Nanobody substitutions against an ABM domain protein

The starting design is a 124-residue nanobody modelled against helices and adjoining loops of its target, an ABM domain-containing protein from Streptosporangiaceae. Nothing here is measured in a lab: structures and outcomes alike are computed predictions.

Target: MLAVIRYSVPEAQTDQYTTQAREILDLFASQDGFVRGQVSRSVDEPNLWALVSEWEGAGFYRRALSSARMVMYPLMTLMINEPSGYEQVYAKG

Starting design: QVQLQESGGGLVQPGGSLRLSCAASGFTFSSYDMSWVRQAPEKGLEWVSTIDSERGSTYYKDSVKGRFTVSRDNAKNTLYLQMNSLKPEDAAQYYCARIEFDLGPGLKISIDLRGQGTQVTVSS

In silico complex, binder last:
């Protein structure tokens, strides 16, 4: 399954965001069921960022998100309020 | 009516102290993690501190650790921030924030309610 958390990041906060987003991803990477992930910036919208992670199942992501609560607090002010979890229906590659 | 109301801001000298309060109404205060966030002129909104609902555990931005203390009184539906050893860089509009941590469908962590803020000014 795929998790996509989008953030609206003012340019003045880019260094803070990338540092703190890496900490979240490092915690995710230590959790059971983590497959891969990345911190990505929109190619067209310079203030739009995504924290992307792939999991063996939604239950793994839910437990990881619960464990990451504290490291995610610093970025909550920038988070776009929308669903983050996506079940895989089809994949190629 | 669901509401958060901050108070206790003011003008202080560097090294001074202030105690902020946030009165909550219209929801079950004790069920929510609560945070203080702040905004200085021409800057984005910055996380300062969180106190969780389950155990009252406290979390702080590194630059305020040892100087600020967040607390809550669930009987009074009130969140507090004791700010000591204030520095010019602490000057900002301070907001009380309710945290939505939804592990159901959609899976999100967000601020879903914020007050109008109280101003903290630090100058000699």
């Amino acid at each position: 399954m795929l998790a996509v958390i989008r953030y609206s990041v003012p340019e003045a906060q880019t260094d803070q965001y990338t540092t703190q987003a890496r900490e979240i991803l490092d915690l995710f990477a230590s959790q059971d069921g983590f497959v891969r992930g990345q911190v990505s910036r929109s190619v067209d919208e310079p203030n739009l960022w995504a924290l992307v992670s792939e999991w063996e199942g939604a239950g793994f992501y839910r437990r990881a998100l619960s464990s990451a609560r504290m490291v995610m607090y610093p970025l909550m002010t920038l988070m776009i309020n929308e669903p983050s979890g996506y079940e895989q229906v089809y994949a190629k590659g | 009516q669901v509401q958060l109301q901050e108070s206790g801001g003011g003008l202080v000298q560097p090294g001074g102290s202030l105690r902020l309060s946030c009165a909550a109404s219209g929801f079950t205060f004790s069920s929510y993690d609560m945070s203080w966030v702040r905004q200085a002129p021409e800057k984005g909104l910055e996380w300062v501190s969180t106190i969780d609902s389950e155990r009252g555990s406290t979390y702080y931005k590194d630059s305020v650790k040892g100087r600020f203390t967040v607390s809550r009184d669930n009987a009074k539906n009130t969140l507090y921030l004791q700010m000591n050893s204030l520095k010019p860089e602490d000057a900002a509009q301070y907001y009380c924030a309710r945290i939505e941590f939804d592990l159901g469908p959609g899976l999100k962590i967000s601020i879903d309610l914020r007050g109008q803020g109280t101003q903290v000014t630090v100058s000699s």

Numbering is sequential along each chain, not an antibody scheme. The binder's V37, L45, W47, T50 and Y59 cover target M70, Y73, P74 and T77, while its D33 forms a salt bridge with target R69. Its CDR3 loop stretches across target R62, L65, M76 and S84. Each trial alters the working design, the best so far. Below, target residues are marked as such, and the rest are the binder's.

1. Would you expect L107F and I109W, in CDR3, to help this binder engage the target? Result: Yes, they are predicted to help. F107 keeps leucine's contacts with target Y61, R62, L65 and S84 and adds target M1 and A58. W109 stays against target M72 but trades target L65 and M79 for R69 and Y73. The larger rings may cover more surface. Both substitutions carry forward.

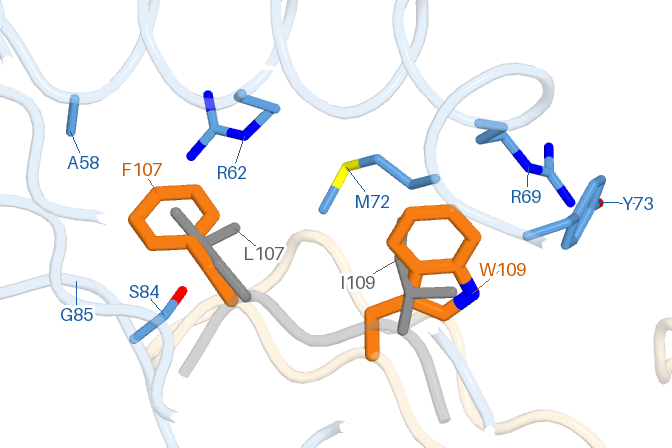
L107F and I109W near target A58, R62, R69 and Y73, with old side chains gray, new ones orange and target residues blue. The close-ups each come from a single predicted structure, whose polar contacts are dashed; the text counts only contacts that most of the models share.

2. If G104D and S110G were made in CDR3, would the binder be stronger or weaker? Result: Neither; predicted binding is comparable. D104 gains a salt bridge to target R62, while G110 gives up serine's hydrogen bond to target N81. Gain and loss may cancel, and the working design stays.

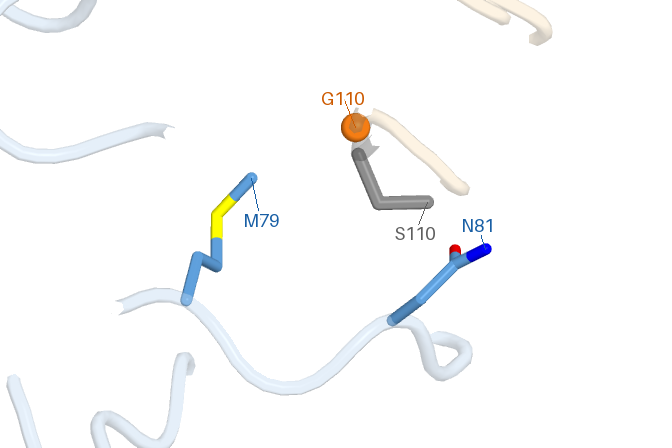
S110G near target M79 and N81.

3. What do T50W, in CDR2, and W109Q do to binding? Result: They greatly impair predicted binding. W50 reaches target M70 as well as Y73, but W47, Y59 and residue 109 all lose that tyrosine. A bulky ring at 50 may crowd its neighbours, though the substitutions cannot be separated. Neither is kept.

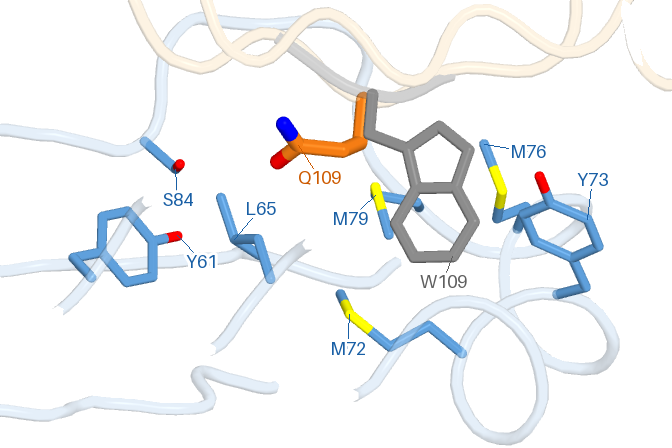
W109Q among target L65, M72, Y73 and M79.

4. What are G104D, P105V and S110G likely to do to binding? Result: They are predicted to enhance it. The salt bridge to target R62 again forms, and residue 110 again loses its hydrogen bond. Only P105V distinguishes this from trial 2, yet neither proline nor valine holds a steady contact here. Removing proline's constraint may help the loop settle. All three carry forward.

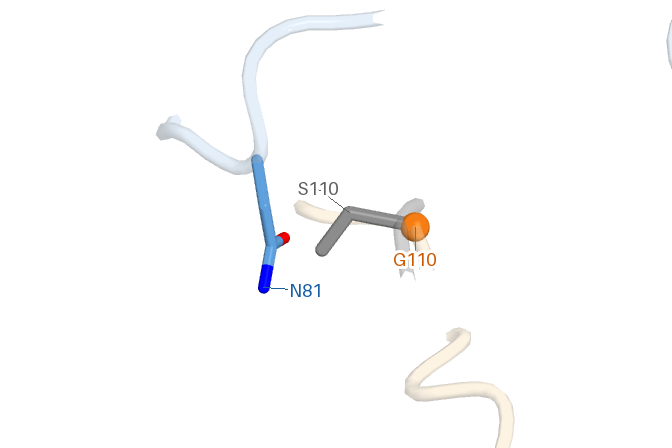
S110G beside target N81.

5. Do E100K, F107L and W109G, in CDR3, weaken the interaction? Result: Yes, the modelled interaction weakens. K100 loses glutamate's hydrogen bond to target N81, packing at 107 shrinks to target L65, and G109 leaves target M72 and Y73. Any of these losses could matter, and the variant is dropped.

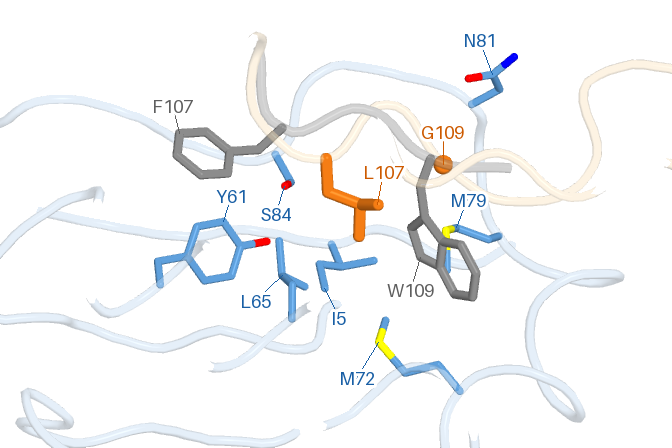
F107L and W109G near target Y61, L65, M72 and M79.

6. Would F107L and K108P disrupt binding? Result: Yes, predicted binding suffers. Residue 107 leaves the patch around target Y61 for target E82. P108 finds target I5, M79 and S84, but F101, L103 and W109 each lose packing, suggesting a costly loop rearrangement. The working design stands.

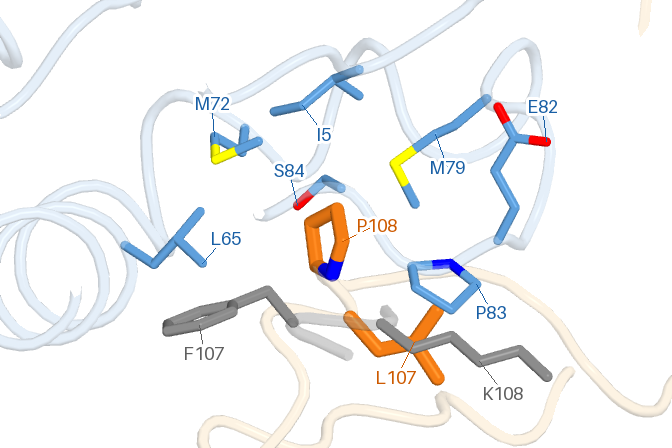
F107L and K108P near target I5, M79, E82 and S84.

7. Would you expect T50F and D104P to help engagement? Result: No, they are expected to hinder it severely. Proline cannot make aspartate's salt bridge to target R62, and phenylalanine adds bulk where threonine meets target Y73. The variant cannot be placed reliably, so these remain possible causes only. It is discarded.

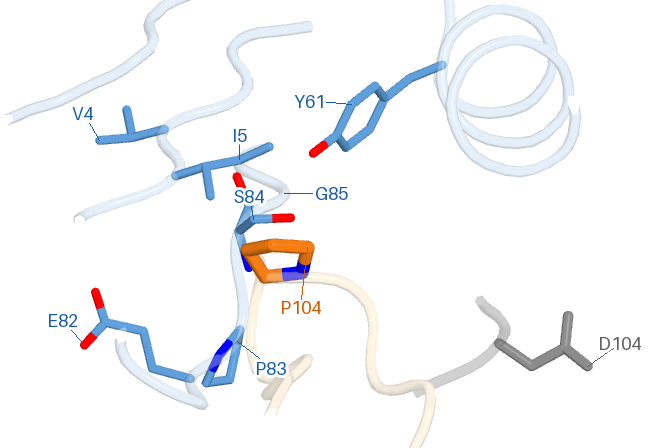
D104P laid onto the earlier design's pose, near target Y61, P83 and S84.

8. With F107W and W109N, would you call the binder stronger or weaker? Result: Weaker, by prediction. W107 loses phenylalanine's broad seat and only grazes target M79 and E82. Polar N109 leaves target M72 and Y73, and G106 loses its backbone hydrogen bond to target S84. The loop seems to fit less closely, and neither substitution stays.

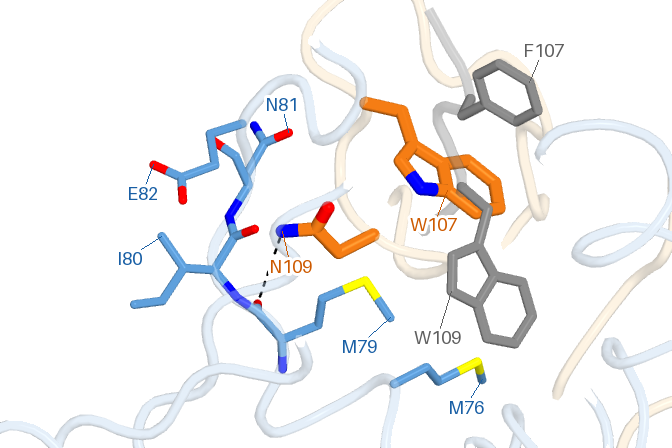
F107W and W109N near target M79, N81 and E82, with the old binder laid onto the new pose.

9. How do D33W, in CDR1, and F107V affect binding? Result: They sharply impair predicted binding. No dependable pose emerges to explain why. Chemically, tryptophan removes the charge that pairs with target R69, and valine has less reach than phenylalanine. Both are set aside.

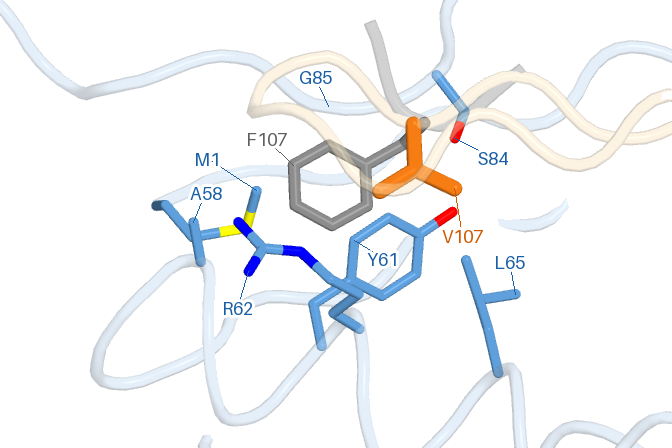
F107V with target A58, Y61, R62 and L65.

10. What are D33Y and the CDR3 substitution I99R likely to do? Result: Predicted binding falls greatly. R99 hydrogen-bonds to target Y73, but Y33 merely brushes target R69, and the salt bridge is gone. Removing an acid while adding a positive charge probably suits this arginine-bearing helix poorly. Neither is retained.

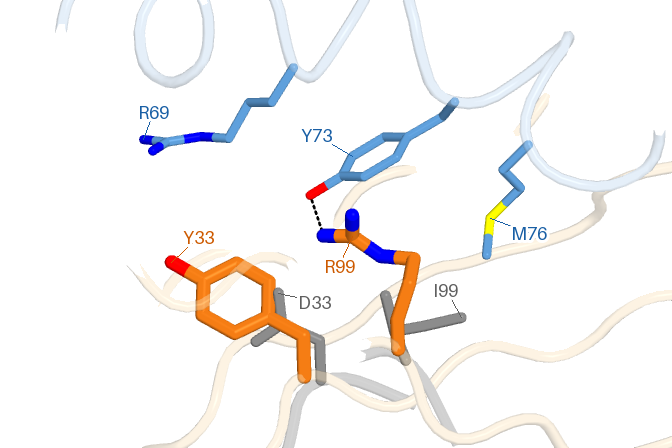
I99R and D33Y near target R69, Y73 and M76.

11. Do L103V and G110I, in CDR3, weaken the interaction? Result: No, the computed interaction is essentially unaffected. The shorter V103 only skims target R62 and L65, I110 finds no steady partner, and F107 loses some contacts. W47 gains target M76, which may compensate, or the lost contacts may count for little. The working design is unchanged.

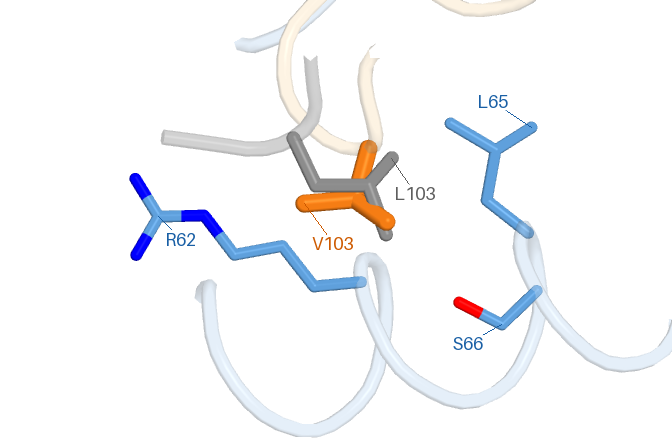
L103V beside target R62, L65 and S66.

12. Would E100A and D112H, in CDR3, disrupt binding? Result: Yes, modelled binding declines. Alanine cannot keep the hydrogen bond to target N81, which residue 112 hardly meets before or after. That bond, or the loss of two negative charges, may be responsible. Neither carries forward.

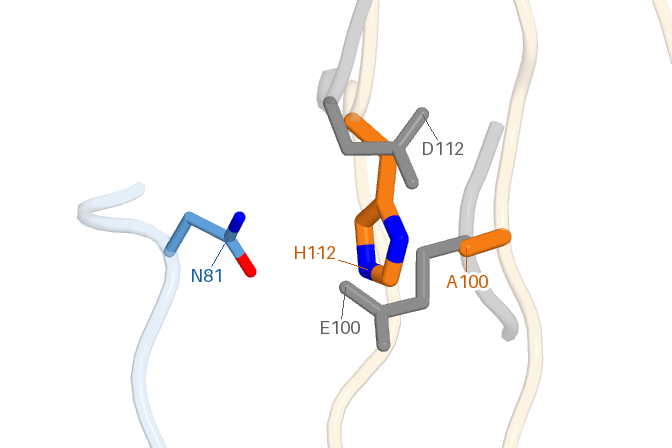
D112H and E100A around target N81.

13. Would you expect T50Y and L103Q to help engagement? Result: No, they are predicted to hinder it. Y50 adds a hydrogen bond to target R69 and contact with target M76. However, polar Q103 loses target L65, and F107 loses its backbone pairing with target S84. The gains apparently fall short, and both substitutions are dropped.

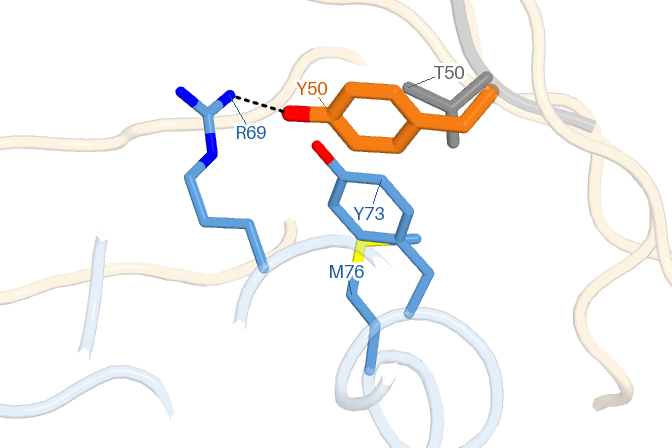
T50Y near target R69, Y73 and M76.

14. If D33Y, L103I and F107Y were made, would the binder be stronger or weaker? Result: Weaker, as computed. I103 adds target S66, while Y107 hydrogen-bonds to target R62 but loses target L65. Y33 hydrogen-bonds to target R69, plausibly a poor replacement for a charge pair. The working design stays.

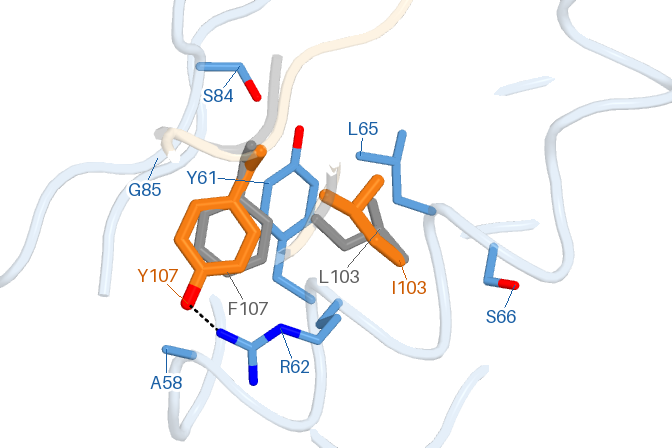
F107Y and L103I near target Y61, R62, L65 and S66.

15. What do E100R and G110L do to binding? Result: They impair it in the prediction. R100 loses the hydrogen bond to target N81, which L110 scarcely reaches. F101 and L103 also lose packing on target R69 and L65, respectively. As in trials 5 and 12, replacing E100 may contribute. Neither is kept.

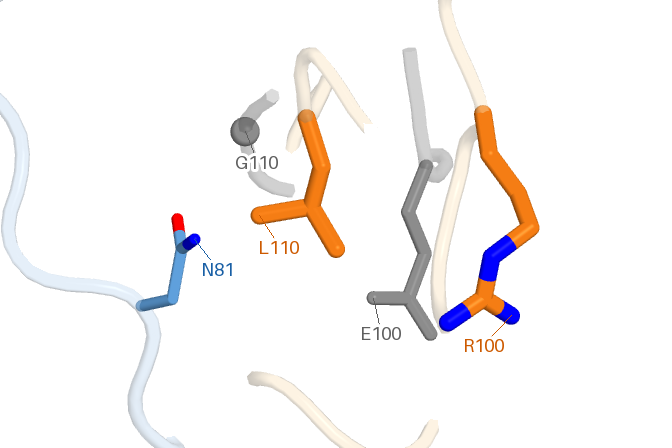
G110L and E100R around target N81.

16. What are F101M, F107L and K108R, in CDR3, likely to do? Result: They are expected to diminish binding. M101 still rests on target R69, but L107 loses target M1, A58 and L65, and R108 loses target N81. Thinner packing is a plausible cause, and the variant is dropped.

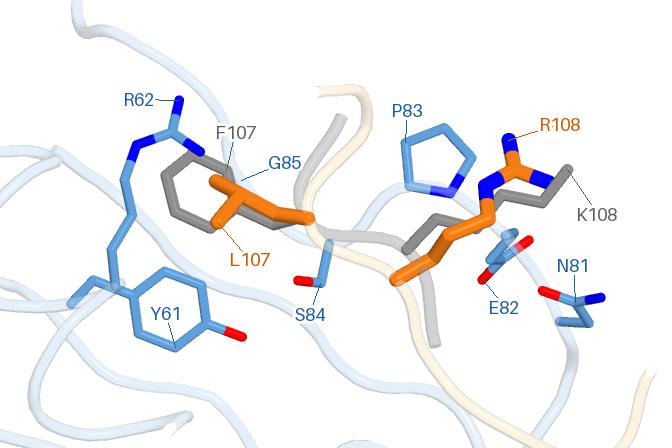
F107L and K108R near target Y61, R62, N81 and E82.

17. Do S57K, in CDR2, K108P and W109G weaken the interaction? Result: No, it is predicted to tighten. Residue 108 moves from target N81, E82 and P83 to a largely hydrophobic patch of target I5, L65, M79 and S84, and F107 takes over its former partners. G109 makes only glancing contact, and residue 57 has no steady partner before or after. Flexible glycine may let the loop accommodate rigid proline. All three carry forward.

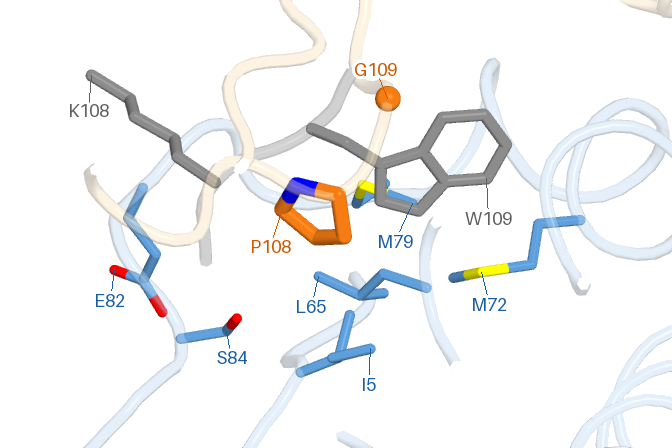
K108P and W109G near target I5, L65 and M79, with the old binder laid onto the new pose.

18. Would F101M and F107L disrupt binding? Result: No, they enhance predicted binding. The pose shifts, and L107 now lies against target I5, L65 and M79, nonpolar partners that should suit leucine. M101 gives up target L65 and R69, while L103 moves from target R62 to N81 and E82. Both substitutions also appear in trial 16, so their value seems to depend on the surrounding loop. Both are kept.

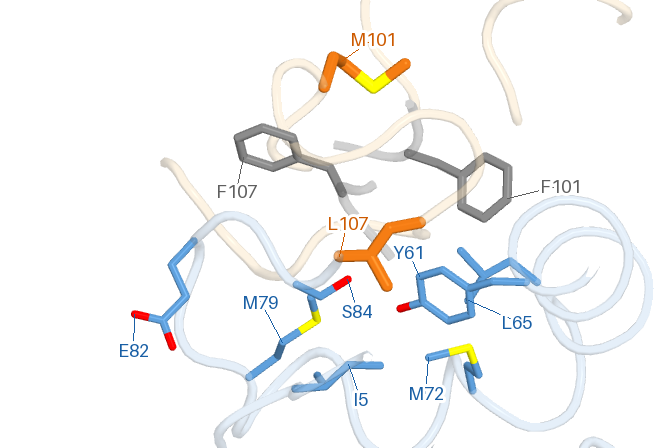
F107L and F101M near target I5, L65, M79 and E82.

19. Would you expect L107I, G109N and D112P to help engagement? Result: No, they are predicted to hinder it greatly. I107 slips off target I5 and M79, N109 makes only faint contact, and P112 has no steady partner. E100 and L103 also lose target N81. All three substitutions restrict the backbone more, which may distort the loop. None is kept.

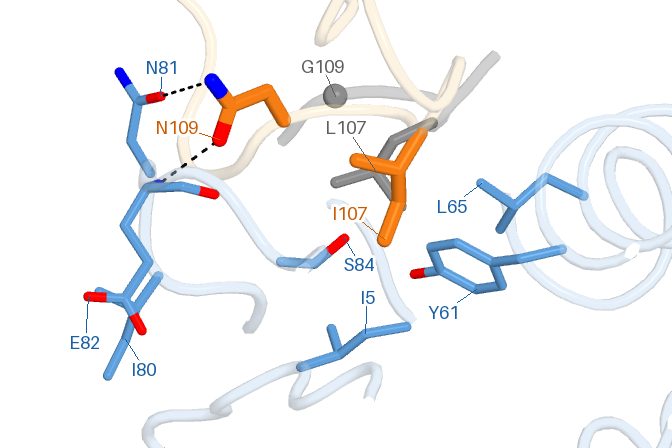
L107I and G109N near target I5, L65, N81 and S84.

The best design comes from trial 18 and is predicted to bind far better than the start, with a confidently modelled interface. It carries S57K, F101M, G104D, P105V, K108P, I109G and S110G, with leucine restored at 107.

Final design: QVQLQESGGGLVQPGGSLRLSCAASGFTFSSYDMSWVRQAPEKGLEWVSTIDSERGKTYYKDSVKGRFTVSRDNAKNTLYLQMNSLKPEDAAQYYCARIEMDLDVGLPGGIDLRGQGTQVTVSS

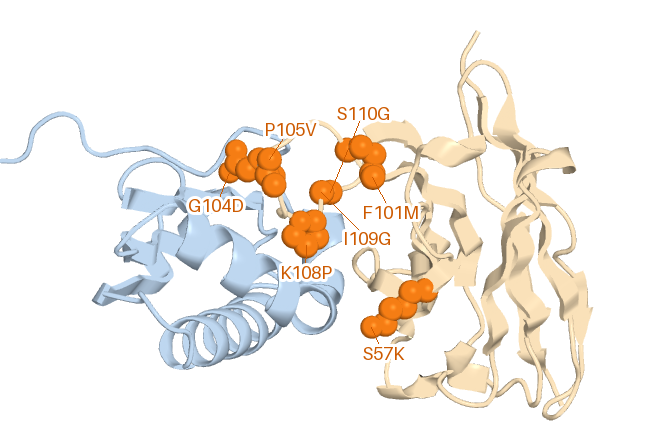
The final complex, with the target pale blue, the binder pale orange and side chains that differ from the start as orange spheres.

The predictions favor a steady anchor: acidic D33 against target R69, and V37, L45, W47, T50, Y59, I99 and I111 packed along target M70 to T77. They argue against aromatics at 33 or 50 and against replacing E100, although each such substitution comes with others.

In CDR3, they favor leucine at 107 on target I5, L65 and M79, proline at 108 against target R69 and M72, and glycines at 109 and 110. Hydrogen bonds complete the fit, from D104 to target S84 and G85 and from the backbone of G110 and I111 to target N81. Aromatics at 107 and 109 suit the earlier arrangement, so the predictions favor choosing these loop residues together, and avoiding combinations that pull the loop off the target's hydrophobic patch.